# Shaping an antibody against an AsnC family regulator

Let's begin with a tyrosine. It sits on a helix among acidic neighbours, a broad aromatic ring in a stretch of negative charge. It belongs to our target, an AsnC family transcriptional regulator from Paracoccaceae.

Here is the target sequence: MRCVFVQFRCQPGKTYEVADAIYDREVVSELYSTSGDFDLIAKVYIPEGEDVGHFLTKRLFDIPGISRTVTTMTFRAF

And here is our starting antibody Fv: VH: QVQLVQSGAEVKKPGASVKVSCKAFGYTLTKYEIHWVRQAPGQGLEWVGWINPLNGDSNYAQKFQGRVTMTRDTSISTAYMELSRLRSDDTAVYYCARPSKFLPVLRIWGQGTMVTVSS VL: DIQMTQSPSSVSASVGDRVTIACRASESISNGLNWYQQRPGKAPQLLIYAASTLASGVPSRFSGSGSGTDFTLTINSLQPEDFATYYCQQAYSSSLTFGGGTKLEIK

This is the structural model for those sequences.
Amino acid sequence: MRCVFVQFRCQPGKTYEVADAIYDREVVSELYSTSGDFDLIAKVYIPEGEDVGHFLTKRLFDIPGISRTVTTMTFRAF
Amino acid sequence: QVQLVQSGAEVKKPGASVKVSCKAFGYTLTKYEIHWVRQAPGQGLEWVGWINPLNGDSNYAQKFQGRVTMTRDTSISTAYMELSRLRSDDTAVYYCARPSKFLPVLRIWGQGTMVTVSS
Amino acid sequence: DIQMTQSPSSVSASVGDRVTIACRASESISNGLNWYQQRPGKAPQLLIYAASTLASGVPSRFSGSGSGTDFTLTINSLQPEDFATYYCQQAYSSSLTFGGGTKLEIK
Repeated sequence: MRCVFVQFRCQPGKTYEVADAIYDREVVSELYSTSGDFDLIAKVYIPEGEDVGHFLTKRLFDIPGISRTVTTMTFRAF
Repeated sequence: QVQLVQSGAEVKKPGASVKVSCKAFGYTLTKYEIHWVRQAPGQGLEWVGWINPLNGDSNYAQKFQGRVTMTRDTSISTAYMELSRLRSDDTAVYYCARPSKFLPVLRIWGQGTMVTVSS
Repeated sequence: DIQMTQSPSSVSASVGDRVTIACRASESISNGLNWYQQRPGKAPQLLIYAASTLASGVPSRFSGSGSGTDFTLTINSLQPEDFATYYCQQAYSSSLTFGGGTKLEIK
């Protein structure tokens, strides 16, 4: 399992609806609301052998109300 | 897709009991409450109560205390509402509904179950 | 329990009209007010939450306003599919309550 973090910018007033939809996809281990340029951050475990971009696009990025995403790859947990 | 599918229509005599089922598809039943809402013919919506399917805890509207029991069977992803000592004014469509996780709204509704109580 | 009073109980209107429906709570519920639309023979559908936020997929001709005890649903430029019954619902307390409904009929 590889770990990535995905930040979501949501359309105005839609943050909780987007959070609900993300939660329903059952692919996210942790989900938080955030300040700054993004509204949500998710911790996602990607199965070994899966293409990260394809997995996220197929499982998360079709959710209505997302305006922008940034995915941060990780290398090592300490 | 997330949906709730309810059992079929029931016809009962006064004094009997009815048990309506609500099967969850497309999500894990224990992750959300299940609410029950009824609607008498030509009338408005009336909240009956809710159950937490994870632990079985429930909360009933005062009007139904002592006559309603909400249960679940997580192995078949199904919630139940049983109403006892039926009266003619219990004739209604009974809906199950699932809230959003992070918003206090009833987002997913079952198709409704007509319960008719007549002599 | 928090009692919800809707008015009017019914309204007749024509396509293109503007319709306003009122909902009053028996005590302050802040913005904890939802609106549902119910078409004949169908389950209710969420229309507006938190008094004024449109649910996804709801046309912009719907709007909600108010806080505390007095709330309003407005439909601008009524369409044929809008002829339905509308319910307010408080989600402020753990015991949910609905308004009595407003039936919107074609004139």

Every structure and binding outcome you will meet is computed rather than measured. Antibody residues carry H: or L: for the heavy or light chain, numbered sequentially along each. Target residues, like that tyrosine, Y23, have no prefix. Each variant builds on the running best, initially the starting Fv.

## L:A55L

In the L:A55L variant, predicted recognition of the target improves. The starting Fv cannot be placed reliably on the target, but now a pose emerges, with this CDR-L2 leucine against E17. Leucine probably reaches the nonpolar stem of the glutamate better than alanine can. We keep it.

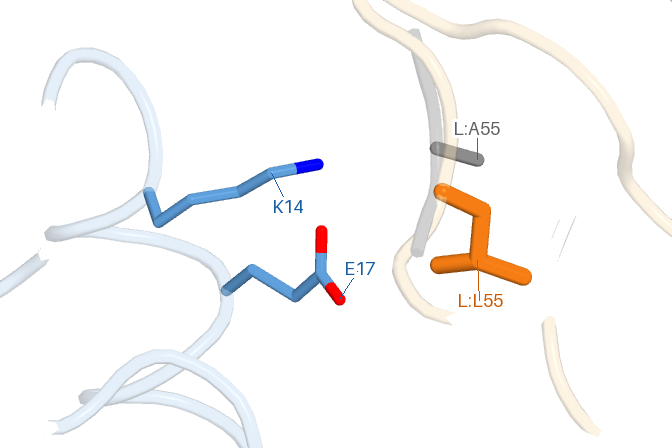
L:A55L is shown with K14 and E17, the old side chain in gray, the new in orange and target residues in blue. These views use one predicted model apiece and draw its polar contacts as dashes; the discussion ignores those that don't recur across predictions.

## H:L103F

The modelled grip of the H:L103F variant loosens. This CDR-H3 leucine rests against Y16 and E17, and with phenylalanine the pose becomes uncertain. The rigid ring may fit that space poorly, so leucine stays.

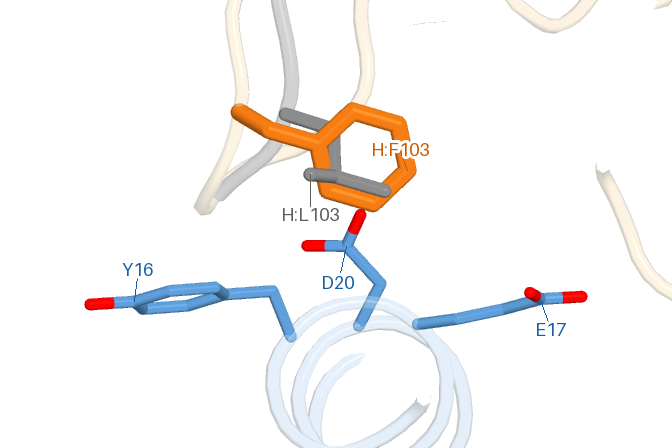
H:L103F is shown with target residues Y16, E17 and D20.

## H:K31M, H:S100T and L:T53N

What H:K31M, H:S100T and L:T53N do to predicted binding is reduce it. Beforehand, H:K31 in CDR-H1 forms a salt bridge with E26, H:S100 in CDR-H3 hydrogen-bonds to D20, and L:T53 in CDR-L2 grazes G13 and K14. Afterwards, no dependable pose remains. Losing the positive charge could matter, but we cannot separate the changes, and we drop all three.

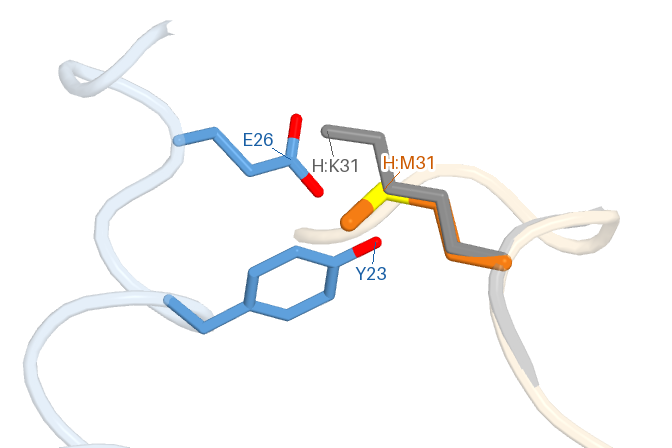
H:K31M appears beside the target's Y23 and E26.

## H:S100L

With H:S100L, computed recognition is poorer than in the running best. Leucine has no hydroxyl to replace serine's bond to D20, and the complex no longer settles into a clear arrangement. This spot seems to need a polar group. Serine stays.

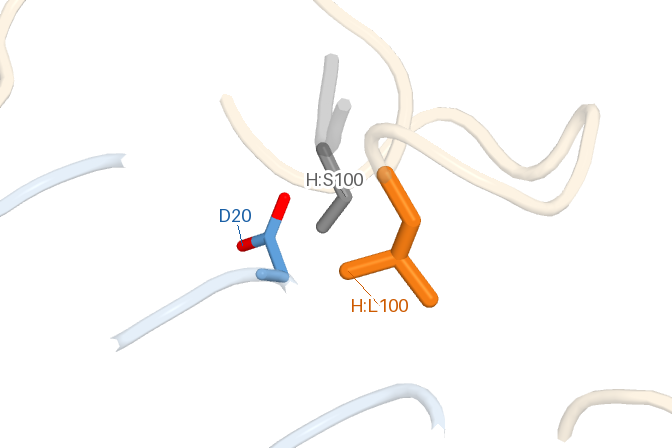
H:S100L appears beside the target's D20.

## H:P104S and L:A91V

With H:P104S and L:A91V, the predicted grip neither tightens nor loosens appreciably. These positions, in CDR-H3 and CDR-L3, make no lasting target contact before or after. Elsewhere, the framework residue L:Y49 stops packing against E17. Neither change goes forward.

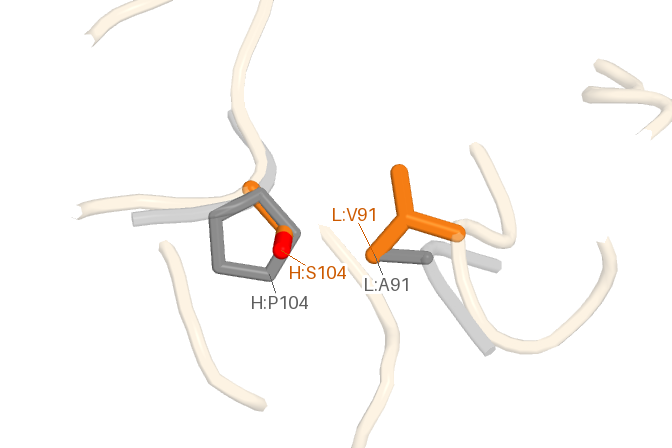
H:P104S and L:A91V are shown, with no target residue near enough to draw.

## H:Y32H

What the H:Y32H variant does to modelled binding is improve it. In CDR-H1, either ring lies against Y23 and hydrogen-bonds to D24. Meanwhile, H:K31 loses its salt bridge to E26, so the contacts don't explain the gain. Histidine joins the running best.

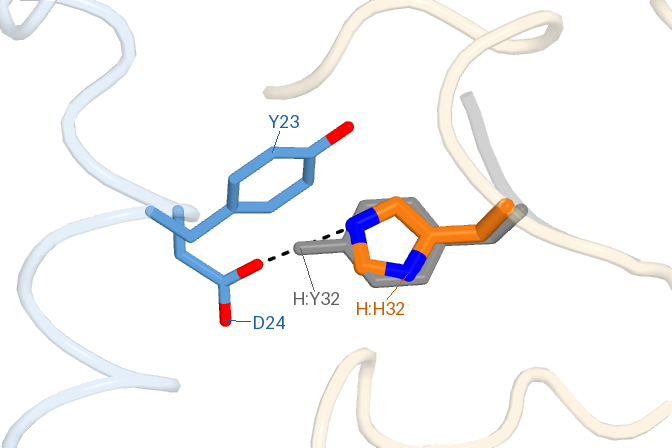
H:Y32H is drawn with the target's Y23 and D24.

## H:K101F and H:F102L

In the variant carrying H:K101F and H:F102L, predicted recognition is poorer. Both CDR-H3 positions keep their backbone bonds to D20, and H:F101 meets Y23 as lysine does. But H:F102 covers A19, D20 and Y23, whereas leucine packs only against D20.

That lost coverage may outweigh the restored salt bridge from H:K31 to E26 and a new backbone bond from H:L103 to D20, though neither change is tested alone. We leave both behind.

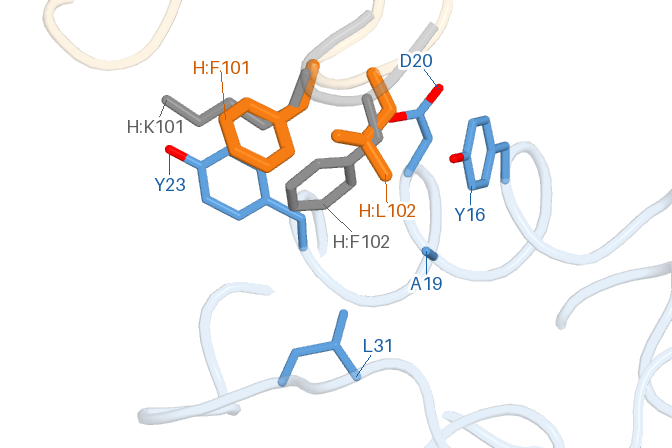
H:F102L and H:K101F are shown with target residues Y16, A19, D20, Y23 and L31.

## L:L54F

The computed grip of the L:L54F variant loosens. A backbone hydrogen bond from this CDR-L2 position to K14 gives way to a glancing touch, and L:Y49 loses both its bond and its packing with E17. Perhaps the bulkier ring shifts the loop, which is how a side chain can disturb a backbone contact. We retain leucine.

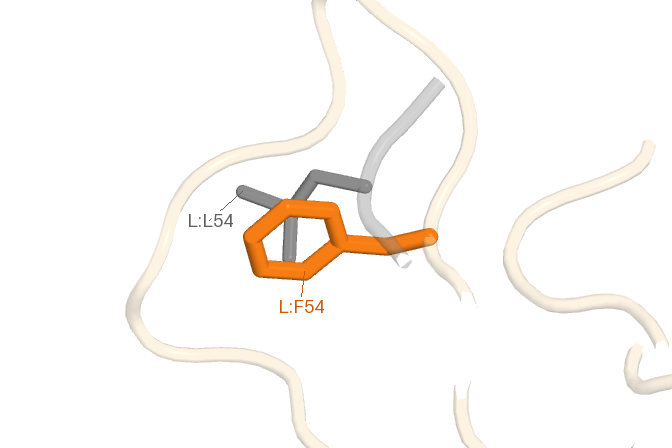
L:L54F is shown, with no target residue close enough to include.

## H:F102H and L:T53S

Together, H:F102H and L:T53S reduce predicted binding. Histidine preserves phenylalanine's contacts with A19, D20 and Y23, while serine gives up threonine's faint touch on G13 and K14. A smaller, more polar ring might pack less well, but either change could be responsible. Neither is kept.

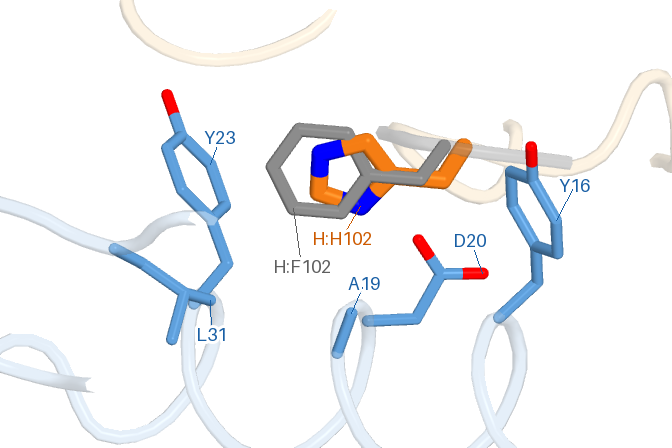
H:F102H appears among target residues Y16, A19, D20, Y23 and L31.

## H:F102Y

In the H:F102Y variant, modelled recognition about equals that of the running best. Tyrosine covers the same A19, D20 and Y23 and keeps the backbone bond to D20. The six-membered ring apparently does the work, with little added by the hydroxyl. Phenylalanine stays.

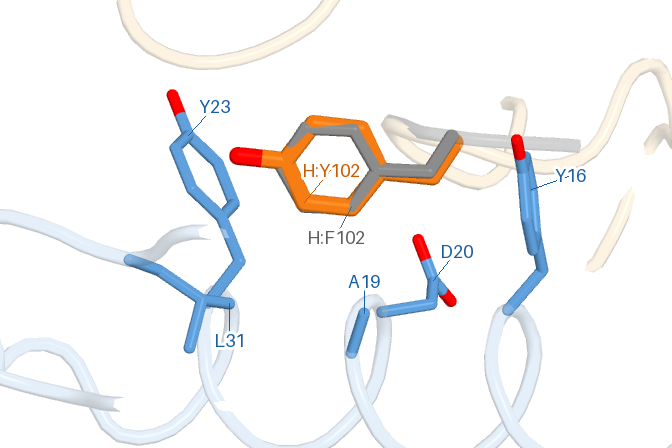
H:F102Y is drawn with target residues Y16, A19, D20, Y23 and L31.

## H:K31R, H:H32Y and H:S100D

With H:K31R, H:H32Y and H:S100D, the predicted grip loosens sharply. In the running best, H:K31 lies against Y23 and E26, H:H32 engages Y23 and D24, and H:S100 bonds to D20. The variant has no trustworthy pose. An aspartate beside D20 suggests charge repulsion, but we have also undone the earlier histidine gain, so blame is uncertain. We discard this combination.

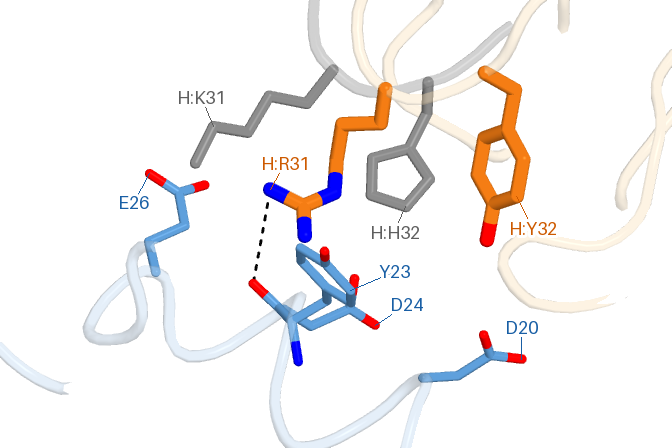
H:K31R and H:H32Y are shown with the target's D20, Y23, D24 and E26.

## H:K31R and L:L96W

What H:K31R and L:L96W do to computed binding is improve it. Lysine only rests against Y23 and E26. Arginine keeps that packing and adds a salt bridge to E26 and backbone-mediated hydrogen bonds with Y23, as suits its broad, positive tip. In CDR-L3, neither L:L96 nor L:W96 touches the target consistently. Arginine looks the likelier contributor, although tryptophan could act indirectly. Both go forward.

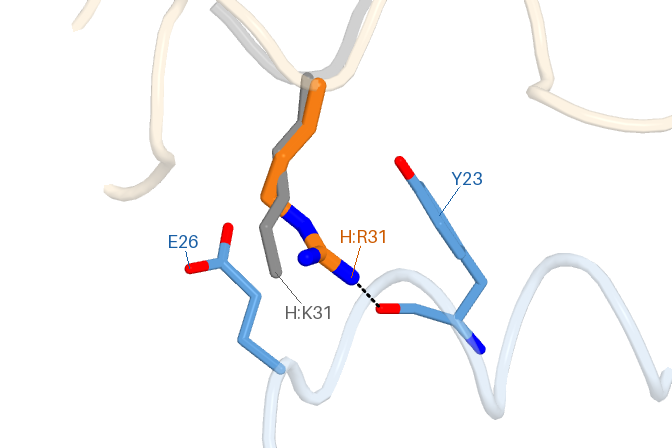
H:K31R appears beside the target's Y23 and E26.

## H:L29F, H:E33K and L:T53I

With H:L29F, H:E33K and L:T53I, predicted recognition improves over the running best. Isoleucine settles against G13, where threonine only brushes G13 and K14. The two CDR-H1 positions have no persistent target contact in either form, though swapping glutamate for lysine may suit an acidic site from a distance. We cannot divide the credit, and we keep all three.

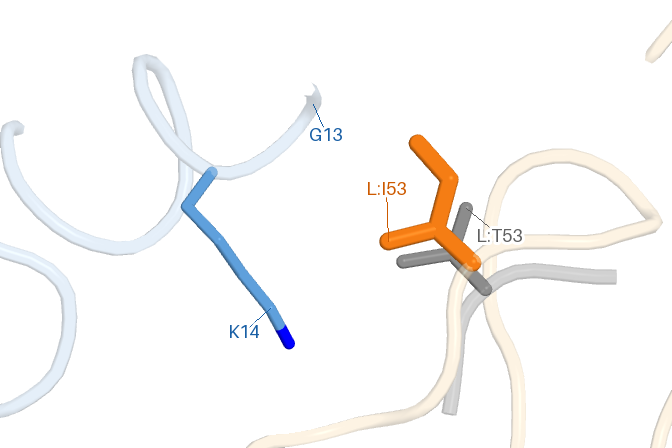
L:T53I is drawn with the target's G13 and K14.

## H:L103R

The modelled grip of the H:L103R variant loosens. Arginine retains leucine's packing on Y16 and E17 and its backbone bond to D20, and even adds packing and a salt bridge with D20. However, L:Y49 and L:L55 both lose their packing against E17. The longer side chain may gain its charge pair at its neighbours' expense. Leucine stays.

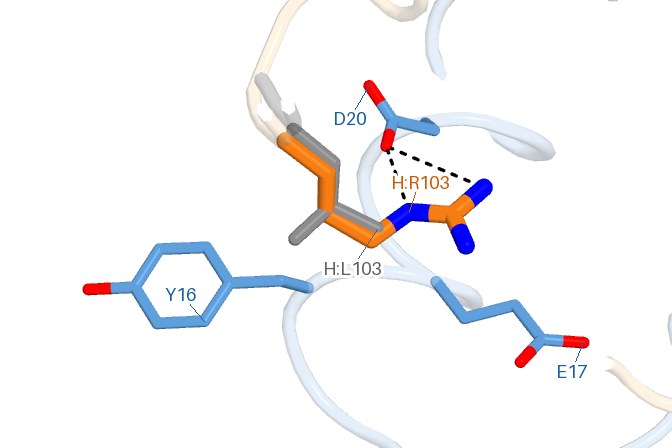
H:L103R is shown with target residues Y16, E17 and D20.

## H:S100N and L:S56I

The effect of H:S100N and L:S56I is to improve predicted binding. By now H:S100 only skims D20, whereas the longer asparagine hydrogen-bonds to it and packs against it. In CDR-L2, isoleucine gives up serine's side-chain bond to E17, keeps the backbone bond, and nestles against K14, E17 and P64. Either change could account for the gain, and both are kept.

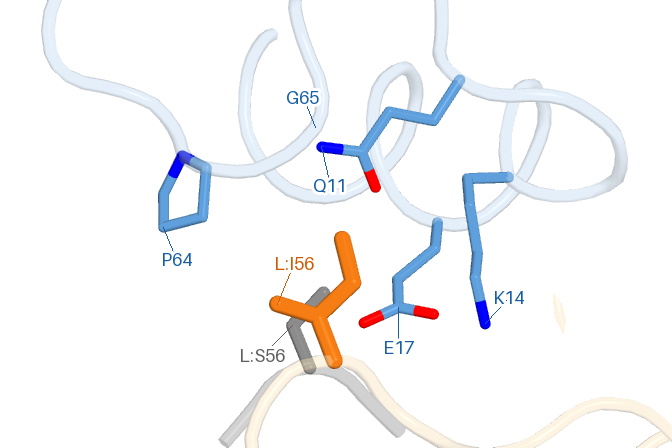
L:S56I appears among target residues Q11, K14, E17, P64 and G65.

## H:T28I

In the H:T28I variant, computed recognition is poorer. This CDR-H1 position keeps its backbone bond to E26 but trades the hydroxyl's bond for packing. H:R31 also loses its hydrogen bonds with Y23 and its salt bridge to E26. Threonine probably helps organize that polar network, and we retain it.

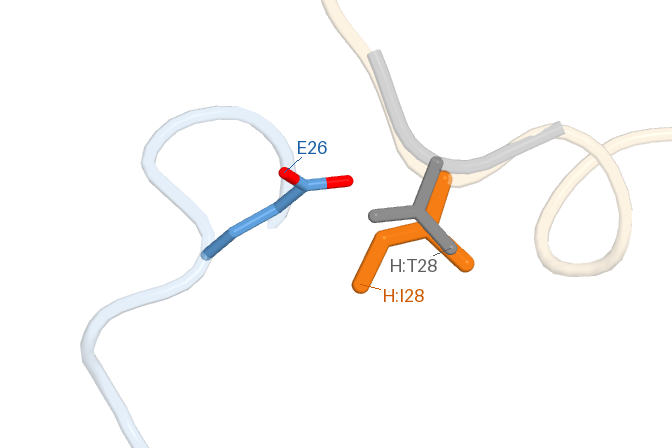
H:T28I is shown beside the target's E26.

## What this target wants

The best design overall is the variant that adds H:S100N and L:S56I. It also carries H:L29F, H:K31R, H:Y32H, H:E33K, L:T53I, L:A55L and L:L96W. It is predicted to bind far better than the start, with a confidently modelled interface.

Here is its sequence: VH: QVQLVQSGAEVKKPGASVKVSCKAFGYTFTRHKIHWVRQAPGQGLEWVGWINPLNGDSNYAQKFQGRVTMTRDTSISTAYMELSRLRSDDTAVYYCARPNKFLPVLRIWGQGTMVTVSS VL: DIQMTQSPSSVSASVGDRVTIACRASESISNGLNWYQQRPGKAPQLLIYAASILLIGVPSRFSGSGSGTDFTLTINSLQPEDFATYYCQQAYSSSWTFGGGTKLEIK

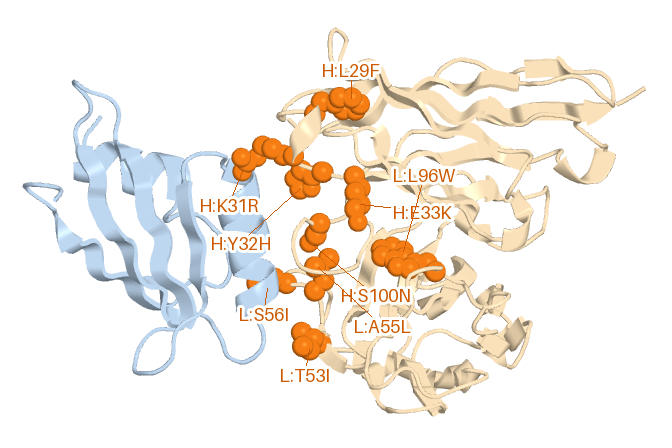
The whole final complex is shown with the target pale blue, the binder pale orange and side chains that differ from the start as orange spheres.

So what do the predictions favor? At the centre, they favor a CDR-H3 that holds D20 through the backbones of H:K101, H:F102 and H:L103, helped by a neutral polar side chain at H:N100. They prefer phenylalanine or tyrosine at H:102, across A19 and Y23, and leucine at H:103, against Y16 and E17.

Around Y23, D24 and E26, they favor hydrogen bonding and positive charge, from H:T28, H:R31, H:H32 and H:R98, which forms a salt bridge with D24. Around G13, K14, E17 and P64, they favor aliphatic side chains from L:I53 through L:I56, with L:Y49 bonding to E17.

They argue against phenylalanine at H:103 or L:54, leucine and probably aspartate at H:100, and losing the hydroxyl at H:28. They also disfavor arginine at H:103, where a new salt bridge comes with lost packing next door.